Side-chain requirements for a nanobody against a RelE/StbE family toxin

A surface that mixes hydrocarbon with charge poses two chemical problems at once: a binder must cover the nonpolar side chains without stripping water from nearby charges and leaving them unpaired. The site considered here, on a RelE/StbE family addiction module toxin from Desulfovibrionaceae, was of this kind. Its helices presented leucines among basic and acidic residues, while a strand contributed an isoleucine and a tryptophan.

Target sequence: MLQIHWKADARKDLLSILGFIGNDNPEAARKLKVDLESRVDGLLEFPKAYKSGRVAGTREMVLSANYIVVYAESSDQIIILRILHSARMYP

Starting nanobody sequence: QVQLVESGGGLVQPGGSLRLSCAASGRTFSSDDDVLMAWFRQAPGQGLEAVATIDLRDGSTYYADSVKGRFTISRDNSKNTLYLQMNSLRAEDTAVYYCAAVPFTGPFGLYWGQGTLVTVSS

Co-folded model of the target and the binder:
Amino acid sequence: MLQIHWKADARKDLLSILGFIGNDNPEAARKLKVDLESRVDGLLEFPKAYKSGRVAGTREMVLSANYIVVYAESSDQIIILRILHSARMYP
Amino acid sequence: QVQLVESGGGLVQPGGSLRLSCAASGRTFSSDDDVLMAWFRQAPGQGLEAVATIDLRDGSTYYADSVKGRFTISRDNSKNTLYLQMNSLRAEDTAVYYCAAVPFTGPFGLYWGQGTLVTVSS
């Protein structure tokens, strides 16, 4: 059974984003979290839905105009690696 | 229905201490859950800042640089309650403090408390 795992860096990224958005609009932060959950759950059905990311072995899911989710998939896991502002240069 | 309720805020002089509590109801958050619990604060005219987090599975913690060494987040395993011990308080710690729960497995969501005011003033 395919399972979703959140790496520590992704958890920290999410807390930072929730604080930033919640600064002006706590309801927008709640909505982003709900939308993120729905989009990440969609990866259980279609783990290869998104294009390869800038780092080998990763993929980038567009969460919104402002955010991307960097993840990896294997036969038994979806691993959420980072959540980044979409204009941000990385790695 | 899941609720987080903060308490323990108040007026305190610089250098003083307070202990905040966050009681959760409607859902028990345990070490079996993949949940981060956190304290955020919002100072007047400022954005929300995450000041302390704890991972319920392994007890690991993170602190903002502005509070490191002065604040301690903790959880009582038996009480479904999150704590923030705040020592050596400074005027810049004046803020509304919010408790949050951030689940990473179902049931999902984002839960915020309504906040408790901490005022650090002479």
């Amino acid at each position: 059974m395919l399972q979703i795992h959140w790496k520590a860096d992704a958890r920290k990224d999410l807390l930072s984003i929730l604080g930033f958005i919640g600064n002006d609009n706590p309801e927008a932060a709640r909505k982003l979290k709900v939308d993120l959950e729905s989009r990440v759950d969609g990866l259980l059905e279609f783990p290869k839905a998104y294009k390869s990311g800038r780092v080998a072995g990763t993929r980038e899911m567009v969460l919104s105009a402002n955010y991307i989710v960097v993840y990896a998939e294997s036969s038994d896991q979806i691993i959420i690696l980072r959540i980044l502002h979409s204009a941000r240069m990385y790695p | 229905q899941v609720q987080l309720v903060e308490s323990g805020g108040g007026l305190v002089q610089p250098g003083g201490s307070l202990r905040l509590s966050c009681a959760a109801s409607g859902r028990t958050f345990s070490s079996d859950d993949d949940v981060l619990m956190a304290w955020f604060r919002q100072a007047p005219g400022q954005g929300l800042e995450a000041v302390a987090t704890i991972d319920l599975r392994d007890g690991s913690t993170y602190y903002a640089d502005s509070v490191k060494g002065r604040f301690t987040i903790s959880r009582d395993n038996s009480k479904n309650t999150l704590y923030l011990q705040m020592n050596s308080l400074r005027a810049e710690d004046t803020a509304v403090y919010y408790c949050a729960a951030v689940p990473f497995t179902g049931p999902f969501g984002l839960y915020w408390g309504q906040g408790t005011l901490v005022t650090v003033s002479s």

Every structure and every effect on binding was predicted computationally rather than measured. Numbering runs sequentially along each chain, without an antibody numbering scheme. All mutations were in the nanobody, and each design was built on the current lead, initially the starting sequence.

1. The first design was D34Y+R57W+P103Y+F108N. Asp34 in CDR1 had formed a salt bridge with target Arg11, while Arg57 in CDR2 had no persistent partner. In CDR3, Pro103 had made a backbone hydrogen bond to target Lys33, and Phe108 had rested against target Glu37. The combination was predicted to weaken binding and was discarded. No reliable binding geometry emerged. Loss of the charge pair or the aromatic packing may have contributed, but the effects could not be separated.

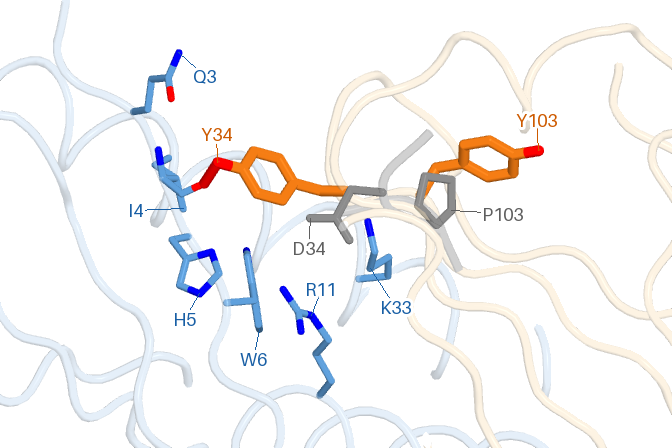
D34Y+P103Y near target Gln3, Ile4, His5, Trp6, Arg11 and Lys33, with old side chains in gray, new ones in orange and target residues in blue. Dashes in these pictures mark polar contacts in a single prediction; the text goes by what most predictions agree on, which may be fewer bonds.

2. T53Y+F104D altered Thr53 in CDR2, which had touched target Leu15, and Phe104 in CDR3, which had lain against target Trp6, Arg11 and Leu14. This design underperformed the current lead in silico and could not be placed with confidence. Burying a carboxylate in place of a phenyl ring was probably costly, although the larger tyrosine might also have caused crowding.

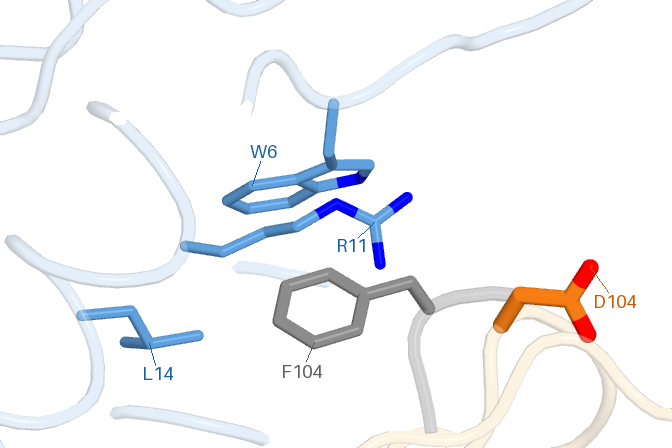
F104D overlaid on the earlier pose, with target Trp6, Arg11 and Leu14.

3. R57Y alone replaced a CDR2 arginine that had made no lasting contact with the target. The mutation was predicted to be harmful and was not kept. The modelled complex was uncertain, and the contacts offered no explanation for the loss.

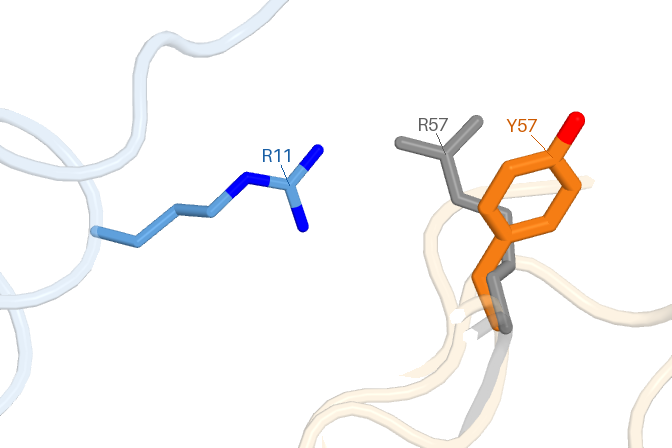
R57Y overlaid on the earlier pose, with target Arg11.

4. L110D introduced an acid into CDR3, where Leu110 had packed against target Leu18, Ala29, Arg30 and Lys33. The design was predicted to bind more weakly, leaving the starting sequence as the current lead. No dependable pose was found. Despite the basic residues nearby, this position probably needed to cover hydrocarbon, which arginine and lysine also supply along their side chains.

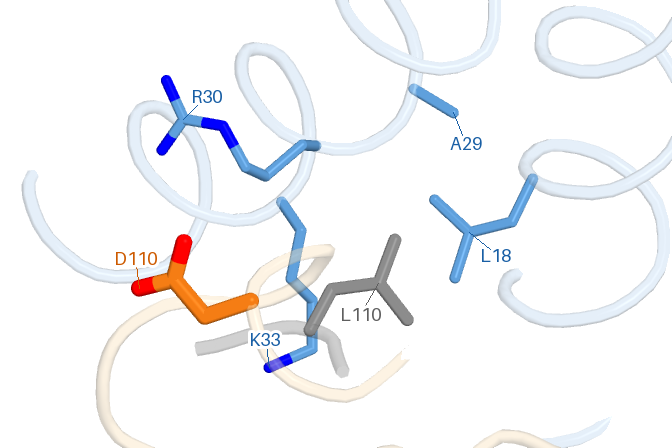
L110D overlaid on the earlier pose, with target Leu18, Ala29, Arg30 and Lys33.

5. D55E added one methylene group to Asp55 in CDR2, which had only grazed target Arg11. The mutation was predicted to strengthen binding greatly, and this design became the current lead. Glu55 both packed against target Arg11 and formed a salt bridge with it, while binder Leu36 lost its contact with that arginine. The extra length apparently brought the same charge within pairing distance, so that it joined binder Asp34 around the guanidinium group.

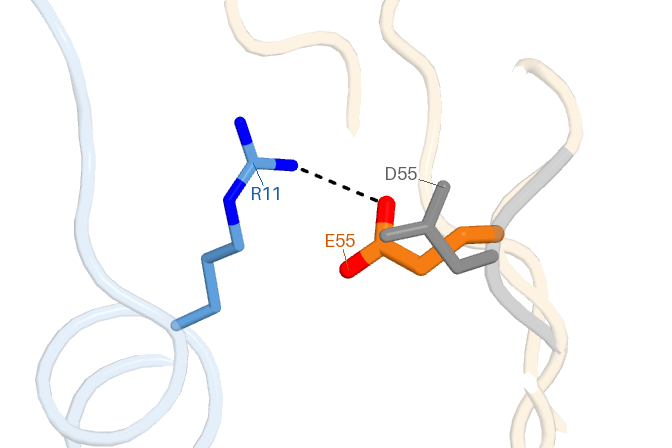
D55E beside target Arg11.

6. Y62R+F104M+G109F+L110F changed CDR2 and CDR3 together. Tyr62 had touched target Lys12, Phe104 had covered target Trp6, Arg11 and Leu14, Gly109 had made backbone hydrogen bonds to target Lys33 and Glu37, and Leu110 had met target Leu18, Ala29, Arg30 and Lys33. In silico, the design underperformed by a wide margin and was dropped. Its placement was unresolved. Two new rings may have crowded the end of CDR3 while a useful one was removed at position 104.

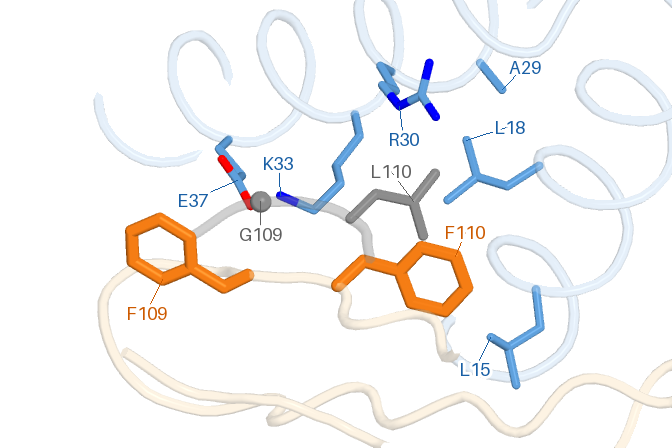
G109F+L110F with target Leu15, Leu18, Ala29, Arg30, Lys33 and Glu37.

7. In D34A+L36I+E55D+F104T, the replaced Asp34 and Glu55 had both paired with target Arg11, binder Leu36 had touched target Leu15, and Phe104 had contacted target Trp6, Arg11 and Leu14. The design was predicted to bind far more weakly and was set aside without a trustworthy pose. Removing one acid, shortening the other and losing the ring plausibly dismantled the arrangement around target Arg11.

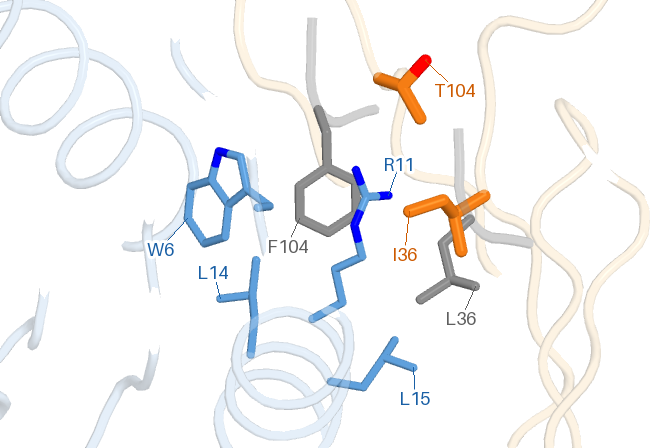
L36I+F104T overlaid on the earlier pose, with target Trp6, Arg11, Leu14 and Leu15.

8. F104Q substituted a polar amide for the ring lying against target Trp6, Arg11 and Leu14. This single mutation was predicted to be very harmful, and the current lead stood. No well-defined complex resulted. Glutamine probably could not replace the broad nonpolar face of phenylalanine, and burying its amide would carry a desolvation cost.

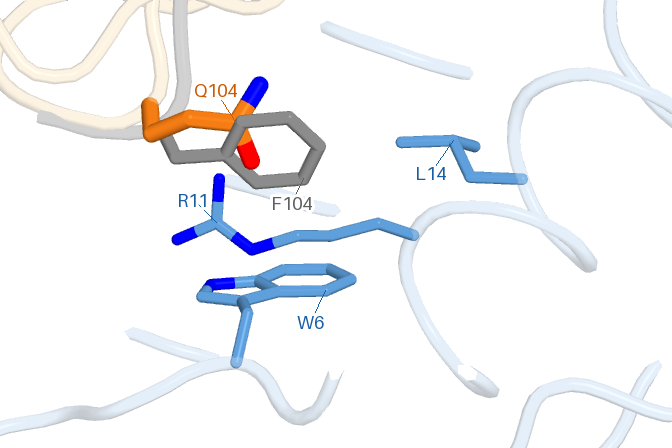
F104Q overlaid on the earlier pose, with target Trp6, Arg11 and Leu14.

9. F104M exchanged the same ring, with its contacts to target Trp6, Arg11 and Leu14, for a flexible nonpolar chain. It was predicted to weaken binding severely, so Phe104 was retained. The binding geometry was again uncertain. Hydrophobicity alone thus appeared insufficient, suggesting that a flat, rigid ring better suited the target's indole and guanidinium groups.

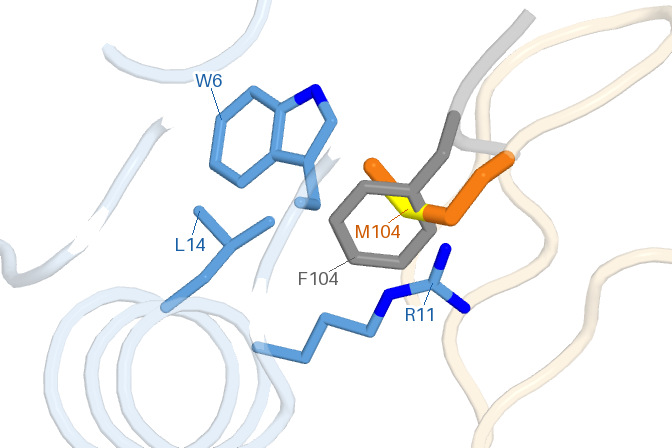
F104M with target Trp6, Arg11 and Leu14.

10. V102I+L110I made conservative changes in CDR3, where Val102 had touched target Lys33 and Leu110 had contacted target Leu18, Ala29, Arg30 and Lys33. The design was predicted to bind more tightly and became the current lead, carrying D55E with it. Ile102 reached target Leu14, while Ile110 kept target Leu18 and Lys33 and made a backbone hydrogen bond to target Glu37. Binder Phe108 gained packing against target Trp6 and Leu14. Elsewhere, binder Leu48 traded packing for a backbone hydrogen bond with target Asn23, and binder Gln42 and Tyr62 lost contact with target Asn23 and Lys12, respectively. Together, the isoleucines may have seated the loop more snugly on the nonpolar surface.

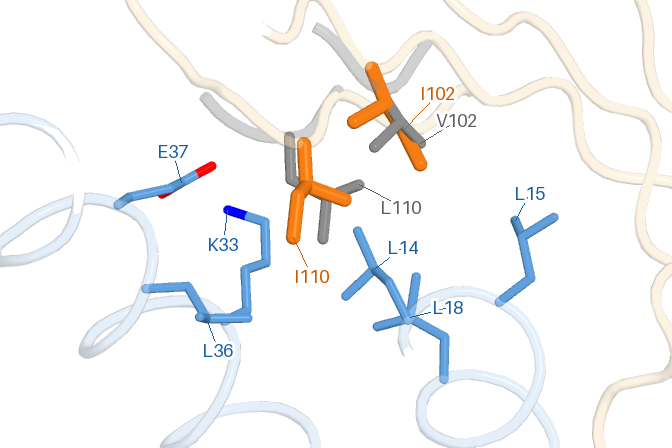
V102I+L110I, with the old binder overlaid on the new pose, beside target Leu14, Leu15, Leu18, Lys33, Leu36 and Glu37.

11. S30T+P103D+T105G+G109R involved lightly engaged positions. Ser30 and Pro103 had no stable target partners in the current lead, while Thr105 and Gly109 had merely brushed target Ile4 and Glu37, respectively. The set was predicted to be harmless but of no clear benefit, and was not adopted. Arg109 packed against target Glu37 and formed a salt bridge with target Asp41, whereas the other new residues made no lasting contacts. Binder Phe104 and Phe108 gained target Leu14 and Val40, respectively, and binder Leu48 lost its hydrogen bond to target Asn23. Greater loop flexibility or the added acid may have offset the gains.

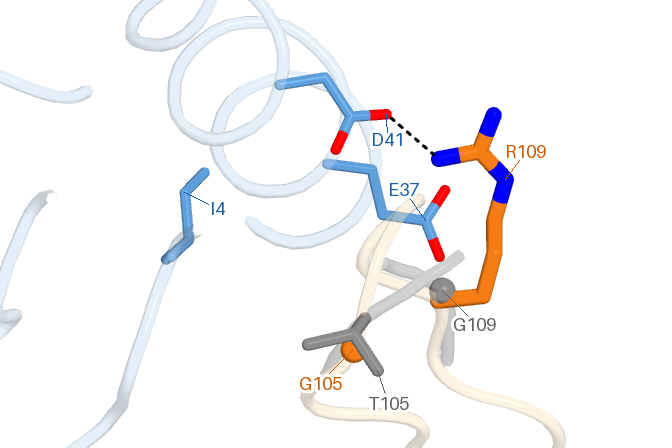
T105G+G109R with target Ile4, Glu37 and Asp41.

12. The next design was L36D+F104Y+F108K+G109S. Binder Leu36 had touched target Leu15, Phe104 had met target Trp6 and Arg11, and Gly109 had skimmed target Glu37. Phe108 had nestled among target Trp6, Leu14, Leu36 and Glu37, with a backbone hydrogen bond to target Asp41. The design underperformed heavily in silico, yielded no credible pose and was rejected. Placing charges at two hydrophobic contacts was a likely cause, leaving the effects of tyrosine and serine unknown.

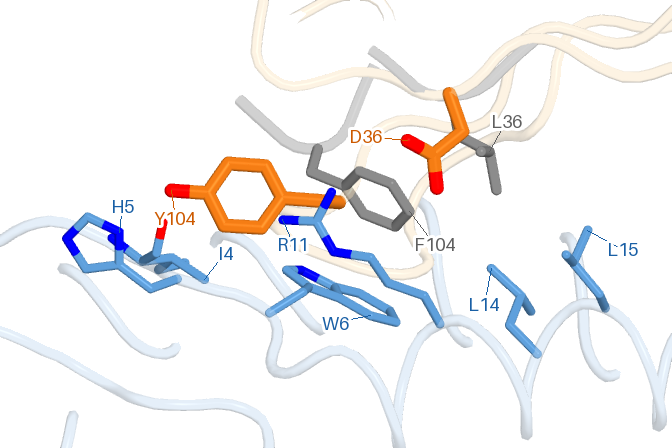
L36D+F104Y overlaid on the earlier pose, with target Ile4, His5, Trp6, Arg11, Leu14 and Leu15.

13. D34E+L36F+T105F+I110N spanned CDR1 and CDR3. Asp34 had paired with target Arg11, binder Leu36 had rested on target Leu15, and Thr105 had grazed target Ile4. Ile110 had packed against target Leu18 and Lys33 and made a backbone hydrogen bond to target Glu37. These mutations were predicted to weaken binding sharply, and none was kept. Although the pose was undetermined, a polar residue at position 110 was a plausible liability, as with L110D. The enlarged side chains could also have interfered.

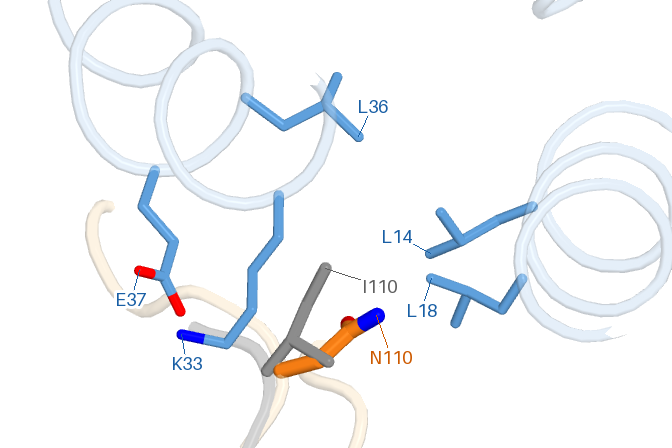
I110N overlaid on the earlier pose, with target Leu14, Leu18, Lys33, Leu36 and Glu37.

14. F104W+P107K+F108H+I110V was confined to CDR3. Phe104 had contacted target Trp6 and Arg11, Pro107 had lightly touched target Asp41, Phe108 had occupied the patch around target Trp6, Leu14 and Leu36, and Ile110 had covered target Leu18 and Lys33. The design was predicted to bind much more weakly and was abandoned. It had no reliable orientation on the target. Positions 104 and 108 remained aromatic, so ring size and polarity may have mattered, though the lysine or the smaller valine could equally have been responsible.

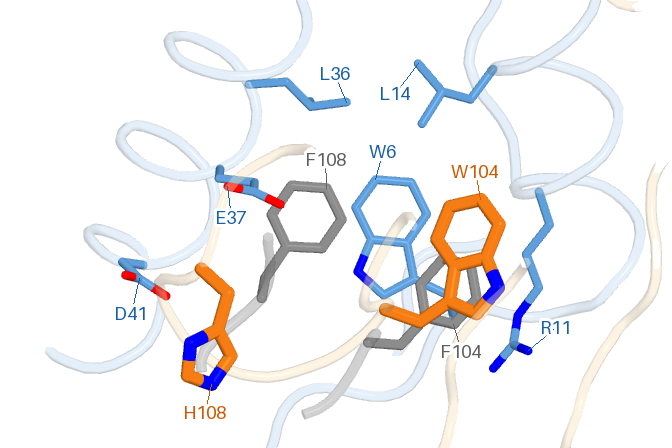
F104W+F108H with target Trp6, Arg11, Leu14, Leu36, Glu37 and Asp41.

15. S60T+P103V+G106P+G109R replaced Ser60, Pro103 and Gly106, none of which had engaged the target consistently, and Gly109, which had just reached target Glu37. The design outperformed the current lead in silico and replaced it. Pro106 packed against target Ile4 and Leu44, and Arg109 lay against target Glu37 while forming a salt bridge with target Asp41. Thr60 and Val103 found no steady partners. Binder Phe104 regained target Leu14, and binder Leu48 lost its hydrogen bond to target Asn23. Because design 11 had formed the same salt bridge without net benefit, the added packing and rigidity of proline offered a plausible explanation, although no design isolated it.

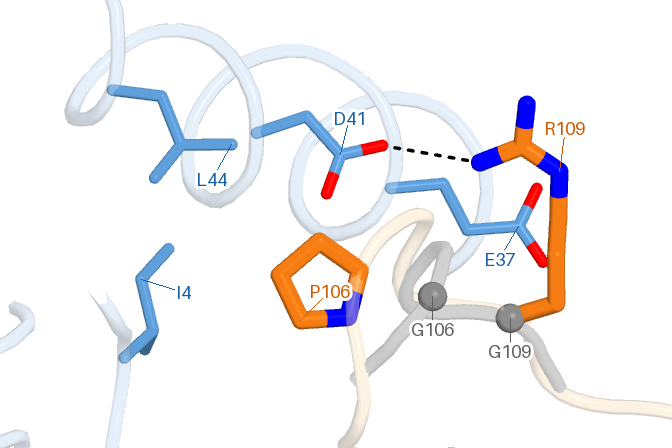
G106P+G109R with target Ile4, Glu37, Asp41 and Leu44.

16. F108T replaced a residue that now packed against target Trp6, Leu14, Leu36, Glu37 and Val40 and made a backbone hydrogen bond to target Asp41. The mutation was predicted to be harmful and was not carried forward. Thr108 kept the backbone bond and added another hydrogen bond to target Asp41, but the packing disappeared, and binder Ile110 lost target Leu18. The polar gain apparently did not repay the loss of buried nonpolar surface.

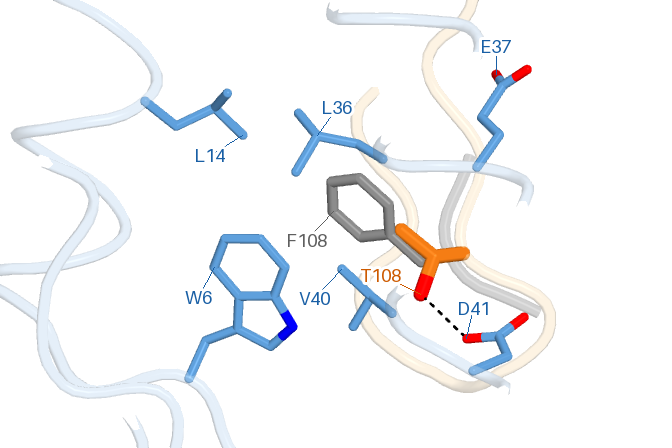
F108T with target Trp6, Leu14, Leu36, Glu37, Val40 and Asp41.

17. F104V put a small branched side chain where phenylalanine had spanned target Trp6, Arg11 and Leu14. It was predicted to weaken binding, and the current lead was kept. Val104 reached only target Trp6. Binder Leu36 shifted from target Leu15 to Arg11, binder Phe40 and Thr53 picked up target Leu18 and Leu15, respectively, and binder Ile110 lost its backbone hydrogen bond to target Lys33. Valine seemed unable to cover the surface that the ring had covered, even with these adjustments.

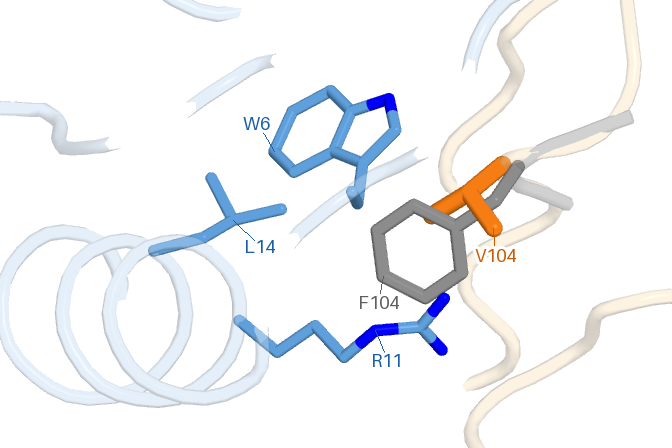
F104V with target Trp6, Arg11 and Leu14.

18. L36T+I102L+P107N+F108N altered the contacts of binder Leu36 with target Leu15 and of Ile102 with target Leu14, the marginal one of Pro107 with target Asp41, and the broad packing of Phe108 around target Trp6, Leu14, Leu36, Glu37 and Val40. The combination was predicted to be severely harmful and was discarded. No convincing pose remained. Consistent with F108T, losing the ring probably contributed, perhaps compounded by the other polar substitutions.

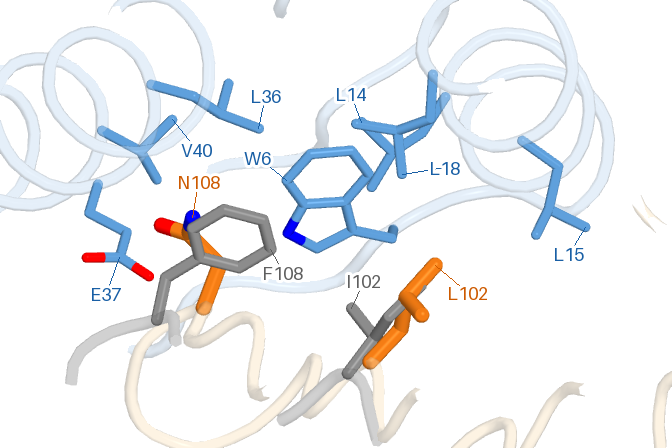
I102L+F108N with target Trp6, Leu14, Leu15, Leu18, Leu36, Glu37 and Val40.

19. E55D+T105S+P106G+R109G restored three starting residues and trimmed Thr105, which had no regular target contact. Glu55 had paired with target Arg11, Pro106 had covered target Ile4 and Leu44, and Arg109 had engaged target Glu37 and Asp41. This design underperformed in silico and was not retained. Asp55 and Gly109 only grazed target Arg11 and Glu37, respectively, while Ser105 and Gly106 had no lasting partners. Binder Phe40 gained target Leu18, and binder Arg57 approached the like-charged target Arg11. The lost salt bridges and proline packing probably accounted jointly for the decline.

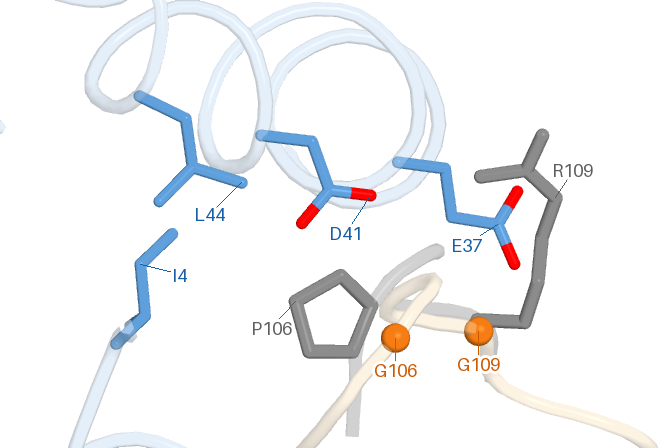
P106G+R109G with target Ile4, Glu37, Asp41 and Leu44.

The best design overall was design 15, which carried D55E+S60T+V102I+P103V+G106P+G109R+L110I. It was predicted to bind far more tightly than the starting nanobody, and its interface was modelled with confidence.

Final nanobody sequence: QVQLVESGGGLVQPGGSLRLSCAASGRTFSSDDDVLMAWFRQAPGQGLEAVATIELRDGTTYYADSVKGRFTISRDNSKNTLYLQMNSLRAEDTAVYYCAAIVFTPPFRIYWGQGTLVTVSS

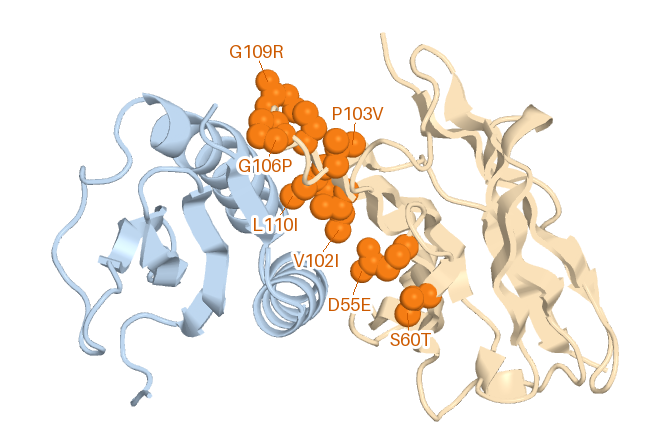
The whole final complex, with the target in pale blue, the binder in pale orange and side chains that differ from the start as orange spheres.

Taken together, the predictions favored a closely fitted hydrophobic CDR3 flanked by complementary charges. Phenylalanine was preferred at binder position 104, against target Trp6, Arg11 and Leu14, and at position 108, against target Trp6, Leu14, Leu36, Glu37 and Val40. Single mutations supported both preferences, as well as the choice of glutamate at position 55, long enough to join binder Asp34 in pairing with target Arg11.

Other favored residues arrived in combinations: isoleucines at binder positions 102 and 110 against target Leu14 and Leu18, proline at 106 against target Ile4 and Leu44, and arginine at 109 opposite target Asp41. Binder Leu36 and the framework residues Phe40, Leu48 and Trp112 completed the modelled nonpolar cover over target Leu15, Leu18 and Gly19, although none was varied alone.

The predictions argued against replacing either CDR3 phenylalanine with a small, flexible or polar side chain, placing an acid at position 110, shortening Glu55 or, for reasons that remained unclear, exchanging Arg57 for tyrosine. Polar residues at binder position 36 and alternative rings at 104 and 108 were also suspect, but appeared only alongside other mutations.